# Tuning a nanobody against a Rhodanobacter LprI family protein

The target is a lysozyme inhibitor LprI family protein from Rhodanobacter: MKGKLLSLLATFLVAPALATTPAPVCDIEMQSNQMERGMCAARLYKQADDYLNQLYKQQVKYEVDAKDLRDAQKAWLEYRDKSCAYEAPQSPPDVQGGSDEAEEKYRCLASYTLERARRLEDYIECQSWNGPCISGRASK

The starting binder is a 115-residue nanobody: QVQLQESGGGLVQAGGSLRLSCAVSGIIFSIYDLYWYRQAPGKQRELVAIISVEGLTFYADSAKGRFTISRDNTKNTVYLQMDNLKPEDTAVYYCNARNDVARYWGQGTQVTVSS

Co-folded model of the target and the binder:
Amino acid sequence: MKGKLLSLLATFLVAPALATTPAPVCDIEMQSNQMERGMCAARLYKQADDYLNQLYKQQVKYEVDAKDLRDAQKAWLEYRDKSCAYEAPQSPPDVQGGSDEAEEKYRCLASYTLERARRLEDYIECQSWNGPCISGRASK
Amino acid sequence: QVQLQESGGGLVQAGGSLRLSCAVSGIIFSIYDLYWYRQAPGKQRELVAIISVEGLTFYADSAKGRFTISRDNTKNTVYLQMDNLKPEDTAVYYCNARNDVARYWGQGTQVTVSS
Repeated sequence: MKGKLLSLLATFLVAPALATTPAPVCDIEMQSNQMERGMCAARLYKQADDYLNQLYKQQVKYEVDAKDLRDAQKAWLEYRDKSCAYEAPQSPPDVQGGSDEAEEKYRCLASYTLERARRLEDYIECQSWNGPCISGRASK
Repeated sequence: QVQLQESGGGLVQAGGSLRLSCAVSGIIFSIYDLYWYRQAPGKQRELVAIISVEGLTFYADSAKGRFTISRDNTKNTVYLQMDNLKPEDTAVYYCNARNDVARYWGQGTQVTVSS
């Protein structure tokens, strides 16, 4: 057989949709001032939140009835927001100063969100017959 | 041709207010983060406020609580509302449009706060 390179269109019809943690869209430590550090942190939080929502939608597809998962996710969102209000307190709106407060808030939110995302990754991977299973749920 | 044109500066007494505007043309305004800088005589230019593409706002310590940045994408304009002005706010104020690829500067507008 001579001449033509066969294009292997390997449509890897996706091995079960492996979500992977996306590479960070910015590096807070490379920012030159406190306000740009805050903006980067906010973008990292958005990225983490989008990833979490992707994993949540994926896990919902495995559930016969997703009510308990939805209830747990709602309670976790409230827990995250209150935890970050405690850990990264914000000055009243009429108080001067506090330019680092945005960075502190969004770092906290991103950190909790990535931790929750890792938990949802464990739920999704719990379809292995020989893996530890946090939820105990069978795969479809 | 990109143009950033500041306006609304002037002389004001301490405790007063000014609203700066920066009208932008020649770019797709909605995909740029908008910045306000200032430079007082004999000092380095300093960043005062940012409004991101997403509409999130960030302020320098000296500005938070007194200044409010905003944007109107339908008018291609960014604003800086400055309240409770102090003599140390006296500077030339510059707007800046920025994203990952490009940065554009305005010509500046003078703000003078008398005691």

Residues are numbered sequentially along each chain, not by an antibody scheme. All structures and binding changes here are computed predictions rather than measurements.

The site includes a helical stretch of the target bearing Met35, Glu36, Met39 and Arg43, which faces the nanobody's CDR loops and adjacent framework. A target loop running through Gln96 to Ser99 meets more of the framework. Each round makes one replacement in the parent, the best design so far.

## 1. V53S

The binder's Val53, in CDR2, only grazes the target's Arg43. Is V53S predicted to be the better binder? Yes, and it becomes the parent. Ser53 keeps the same faint contact, so the contacts do not explain the gain, though a small polar residue may suit this peripheral spot better than a hydrophobic one.

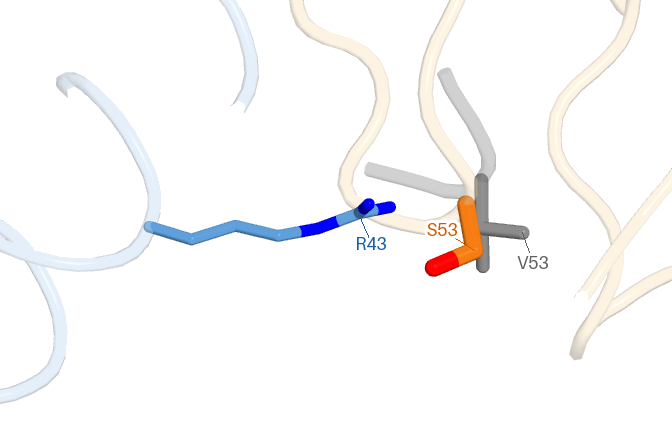
V53S beside Arg43, with the old side chain in gray, the new one in orange and the target in blue. Each close-up shows one of several predicted models, with close polar atoms joined by dashes; the discussion ignores those that don't recur across predictions.

## 2. F58L

The binder's Phe58, in CDR2, rests against the target's Met35, Gly38, Met39, Ala42 and Ala102. What happens to binding with F58L? Predicted binding falls sharply, and the variant cannot be placed reliably. Leucine is hydrophobic too, but probably lacks the broad, flat face needed to cover this patch.

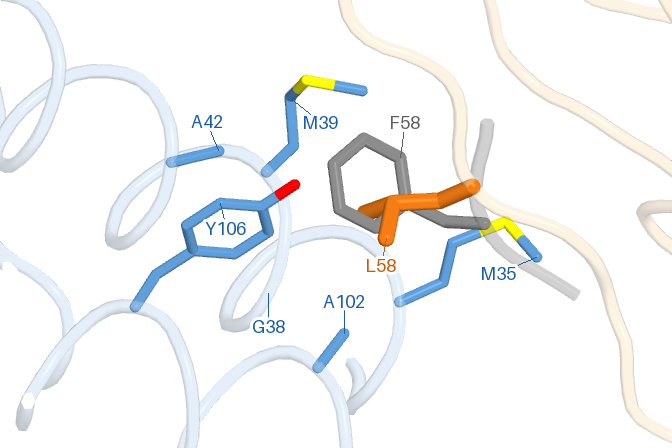
F58L with the target's Met35, Gly38, Met39, Ala42, Ala102 and Tyr106.

## 3. E54S

The binder's Glu54, in CDR2, forms a salt bridge with the target's Arg43. How does E54S affect binding strength? It is predicted to drop steeply, leaving no dependable pose. Serine has neither glutamate's charge nor its reach, so losing the bridge is the likely cause.

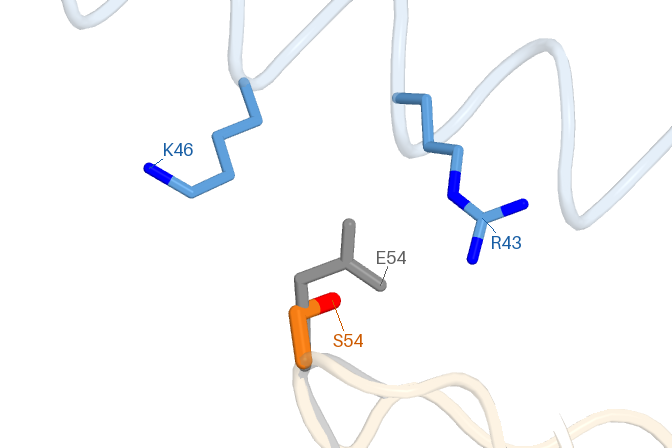
E54S laid onto the parent's pose, near the target's Arg43 and Lys46.

## 4. S52H

The binder's Ser52, also in CDR2, sits against the target's Met39. Does S52H make a better predicted binder? No, a far worse one, with an uncertain binding position. A histidine ring may simply not fit where serine does.

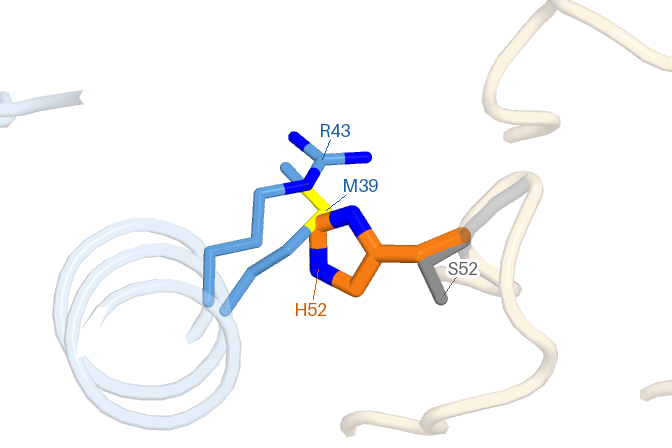
S52H overlaid on the parent's pose, with the target's Met39 and Arg43.

## 5. I50V

The binder's Ile50, in CDR2, nestles against the target's Met35, Glu36 and Met39. What follows if we introduce I50V? Modelled binding decreases greatly, and no convincing complex emerges. Valine is just one carbon smaller, which suggests a closely fitted hydrophobic contact.

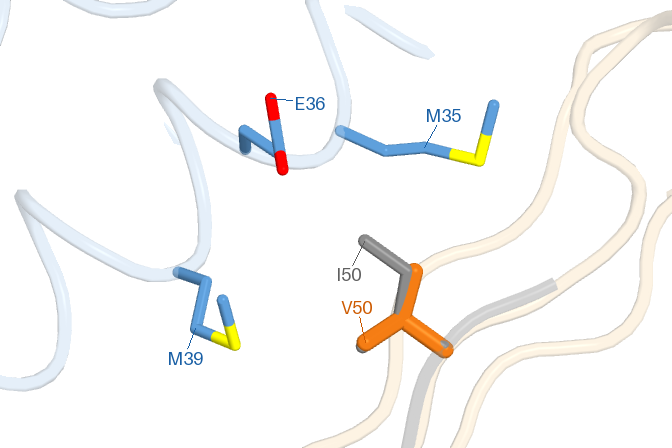
I50V on the parent's pose, beside the target's Met35, Glu36 and Met39.

## 6. F58H

What is the impact of F58H, at the binder ring that covers the target's Met35, Met39 and their small neighbours? Predicted binding is much weaker, with no trustworthy pose. Histidine is aromatic, but smaller and more polar. Taken with leucine, this suggests the patch needs both a broad ring and a nonpolar surface.

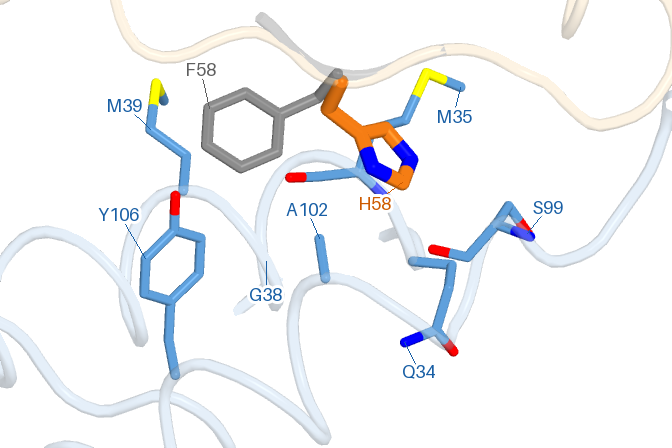
F58H on the parent's pose, among target residues including Met35, Gly38, Met39 and Ala102.

## 7. S52K

S52K replaces the binder's serine against the target's Met39. Is this variant predicted to bind better? No, far worse, and its placement is unresolved. Like histidine, lysine probably crowds the space, and it may also bring positive charge too near the target's Arg43.

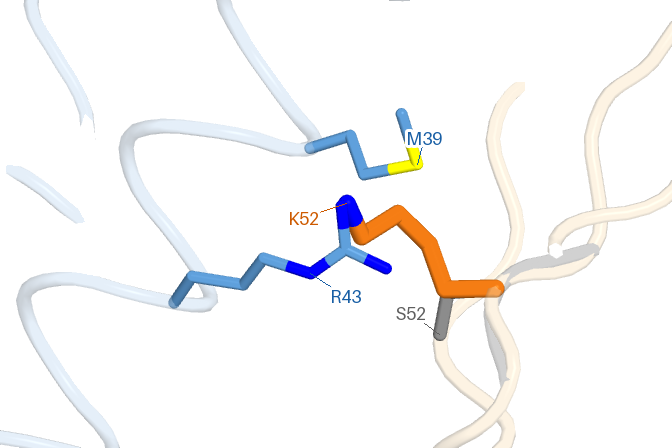
S52K laid onto the parent's pose, with the target's Met39 and Arg43.

## 8. Y35A

The binder's Tyr35, in CDR1, leans on the target's Glu36 and hydrogen bonds to it. What happens with Y35A? Computed binding falls a long way, and the complex becomes uncertain. Alanine removes both ring and hydroxyl, and either loss could be responsible.

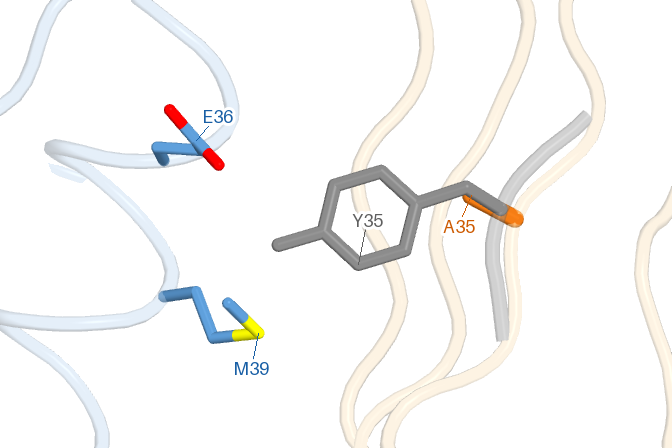
Y35A overlaid on the parent's pose, near the target's Glu36 and Met39.

## 9. Y35W

How does Y35W, at the same binder tyrosine bonded to the target's Glu36, affect binding strength? The prediction is a large decrease, again without a reliable pose. Tryptophan is bulkier and holds its hydrogen bond donor elsewhere. With both a smaller and a larger residue losing, tyrosine's particular geometry seems to matter.

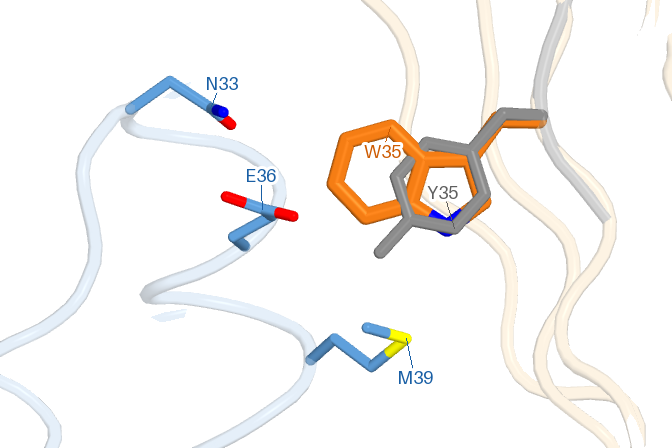
Y35W on the parent's pose, with the target's Asn33, Glu36 and Met39.

## 10. L56M

The binder's Leu56, in CDR2, brushes the target's Ala42 and Tyr106. Is L56M the better predicted binder? No, it is worse, though the drop is milder than the preceding ones. Met56 settles more firmly against Ala42 but loses the light touch on Tyr106. Methionine's greater flexibility may cost more than the closer contact returns.

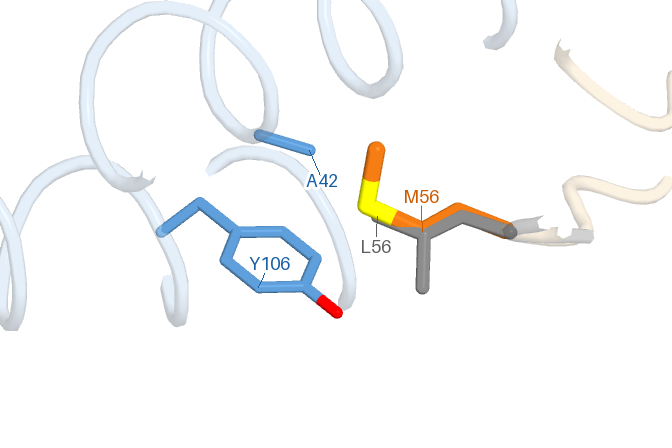
L56M beside the target's Ala42 and Tyr106.

## 11. I50R

Suppose I50R replaces the binder's isoleucine against the target's Met35, Glu36 and Met39. What happens to binding? It is predicted to fall steeply, with no credible arrangement of the pair. Arginine could in principle pair with Glu36, but a long, charged side chain probably fits poorly against the methionines.

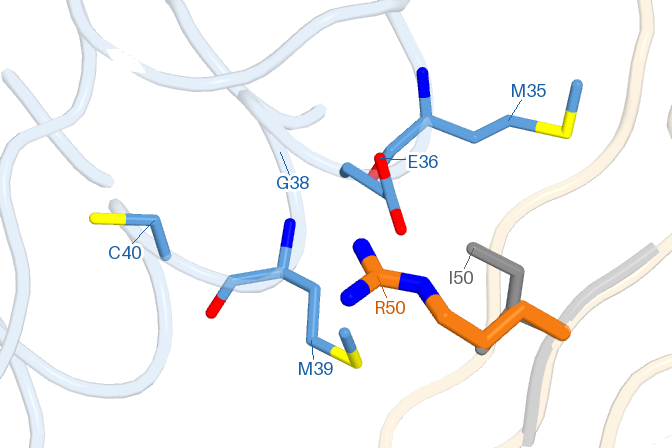
I50R laid onto the parent's pose, among the target's Met35, Glu36, Gly38, Met39 and Cys40.

## 12. D33N

The binder's Asp33, in CDR1, touches the target's Met39 and forms a salt bridge with its Arg43. What is the impact of D33N? Predicted binding strength drops greatly, and the pose is in doubt. Asparagine has nearly the same shape, so the missing charge is the likely reason. Together with E54S, this suggests Arg43 needs both acidic partners.

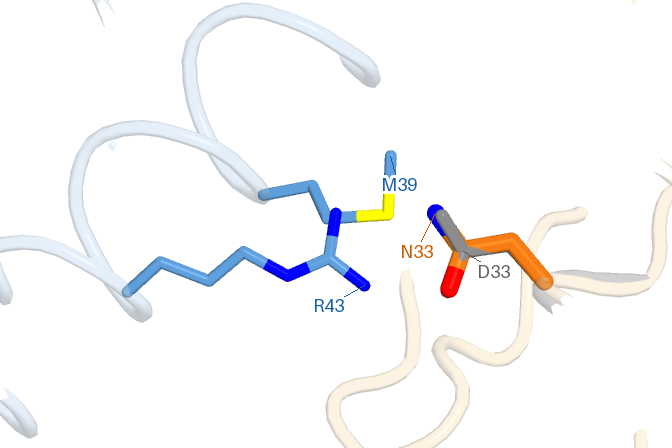
D33N on the parent's pose, with the target's Met39 and Arg43.

## 13. I50L

I50L swaps the binder's isoleucine for its isomer, facing the target's Met35, Glu36 and Met39. Is it predicted to be better? No, far worse, and it finds no dependable position. Size and hydrophobicity are essentially unchanged, so where the side chain branches appears to matter.

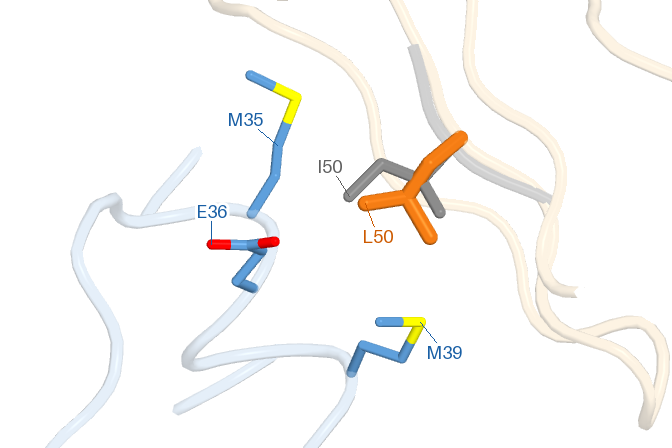
I50L overlaid on the parent's pose, beside the target's Met35, Glu36 and Met39.

## 14. I50E

What happens if I50E puts an acid where the binder meets the target's Met35, Glu36 and Met39? Modelled binding decreases sharply, without a convincing complex. Glutamate likely spoils the hydrophobic fit, and may repel Glu36 as well.

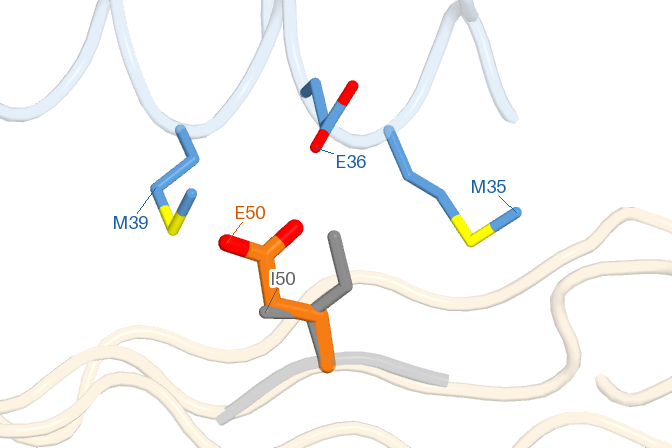
I50E on the parent's pose, near the target's Met35, Glu36 and Met39.

## 15. R98K

The binder's Arg98, in CDR3, forms a salt bridge with the target's Glu36. How does R98K affect binding strength? It is predicted to increase, and R98K joins V53S in the parent. Lys98 keeps the positive charge but only skims Glu36. The contacts do not explain the improvement, though they suggest this bridge is dispensable.

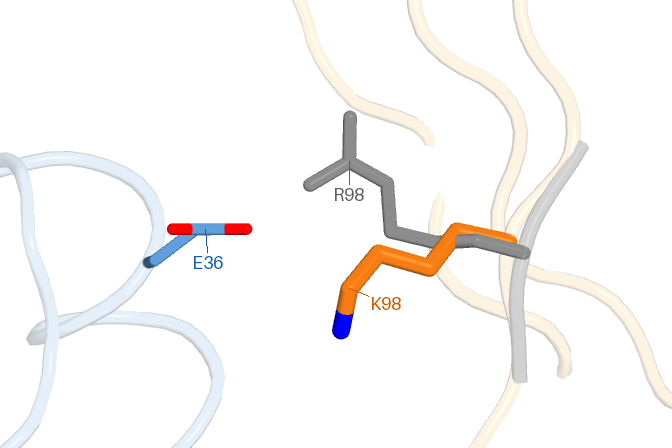
R98K beside the target's Glu36.

## 16. I50Y

I50Y sets an aromatic ring where the binder's isoleucine meets the target's Met35, Glu36 and Met39. Is it the better predicted binder? No, it is far worse and cannot be positioned with confidence. Tyrosine is probably too bulky, consistent with a space that closely matches isoleucine's shape.

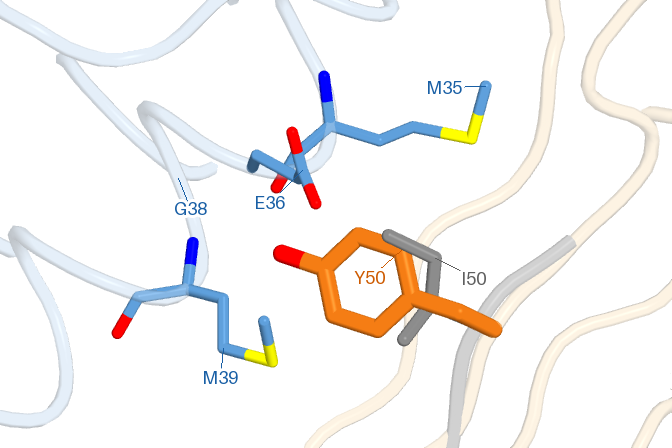
I50Y laid onto the parent's pose, with the target's Met35, Glu36, Gly38 and Met39.

## 17. T57P

The binder's Thr57, in CDR2, makes no lasting contact with the target. What happens to binding with T57P? Predicted binding increases, and the replacement is kept. Pro57 makes no lasting contact either, so the effect is presumably indirect. Proline restricts the backbone and might steady the neighbouring Phe58.

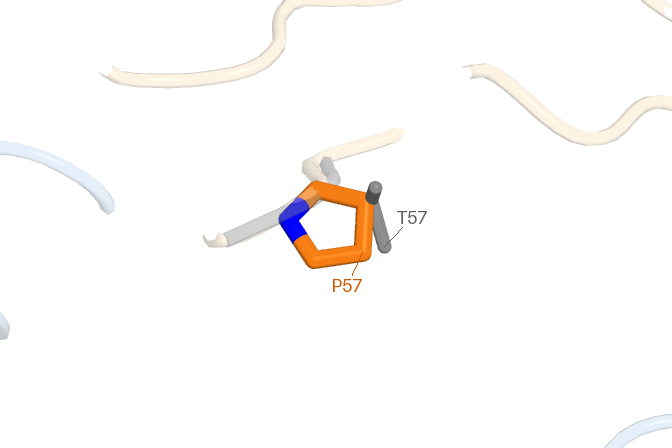
T57P, with no target residue close enough to be drawn.

## What this target wants from a binder

The best design overall is V53S/T57P/R98K. It is predicted to bind far better than the start, although its modelled interface is only moderately confident.

Its sequence is: QVQLQESGGGLVQAGGSLRLSCAVSGIIFSIYDLYWYRQAPGKQRELVAIISSEGLPFYADSAKGRFTISRDNTKNTVYLQMDNLKPEDTAVYYCNAKNDVARYWGQGTQVTVSS

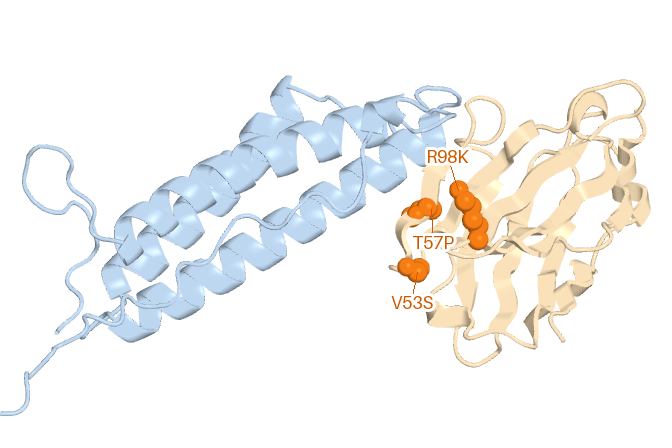
The whole final complex, with the target in pale blue, the binder in pale orange and the changed side chains as orange spheres.

The predictions favor a precisely shaped cover for the target's Met35 and Met39. On the binder, that means isoleucine at 50, phenylalanine's broad nonpolar ring at 58 and a small serine at 52. Around this core, they favor the binder's acidic Asp33 and Glu54 paired with the target's Arg43, and the binder's Tyr35 hydrogen bonded to the target's Glu36.

The framework supplies the rest of the modelled interface. The binder's Leu47 and Ala60 touch the target's Met35, and its Asp61 hydrogen bonds to the target's Gly97, Gly98 and Ser99. Its Lys64 pairs with the target's Glu101, and its Arg66 bonds to the target's Gln96. No round tests these positions.

At the margins, the predictions favor binder positions that barely engage the target as places to explore: serine at 53, proline at 57 and, giving up a salt bridge, lysine at 98, though leucine is preferred to methionine at 56. They argue against removing either acid facing Arg43, enlarging Ser52, or reshaping Tyr35, Ile50 or Phe58, even with replacements that look conservative.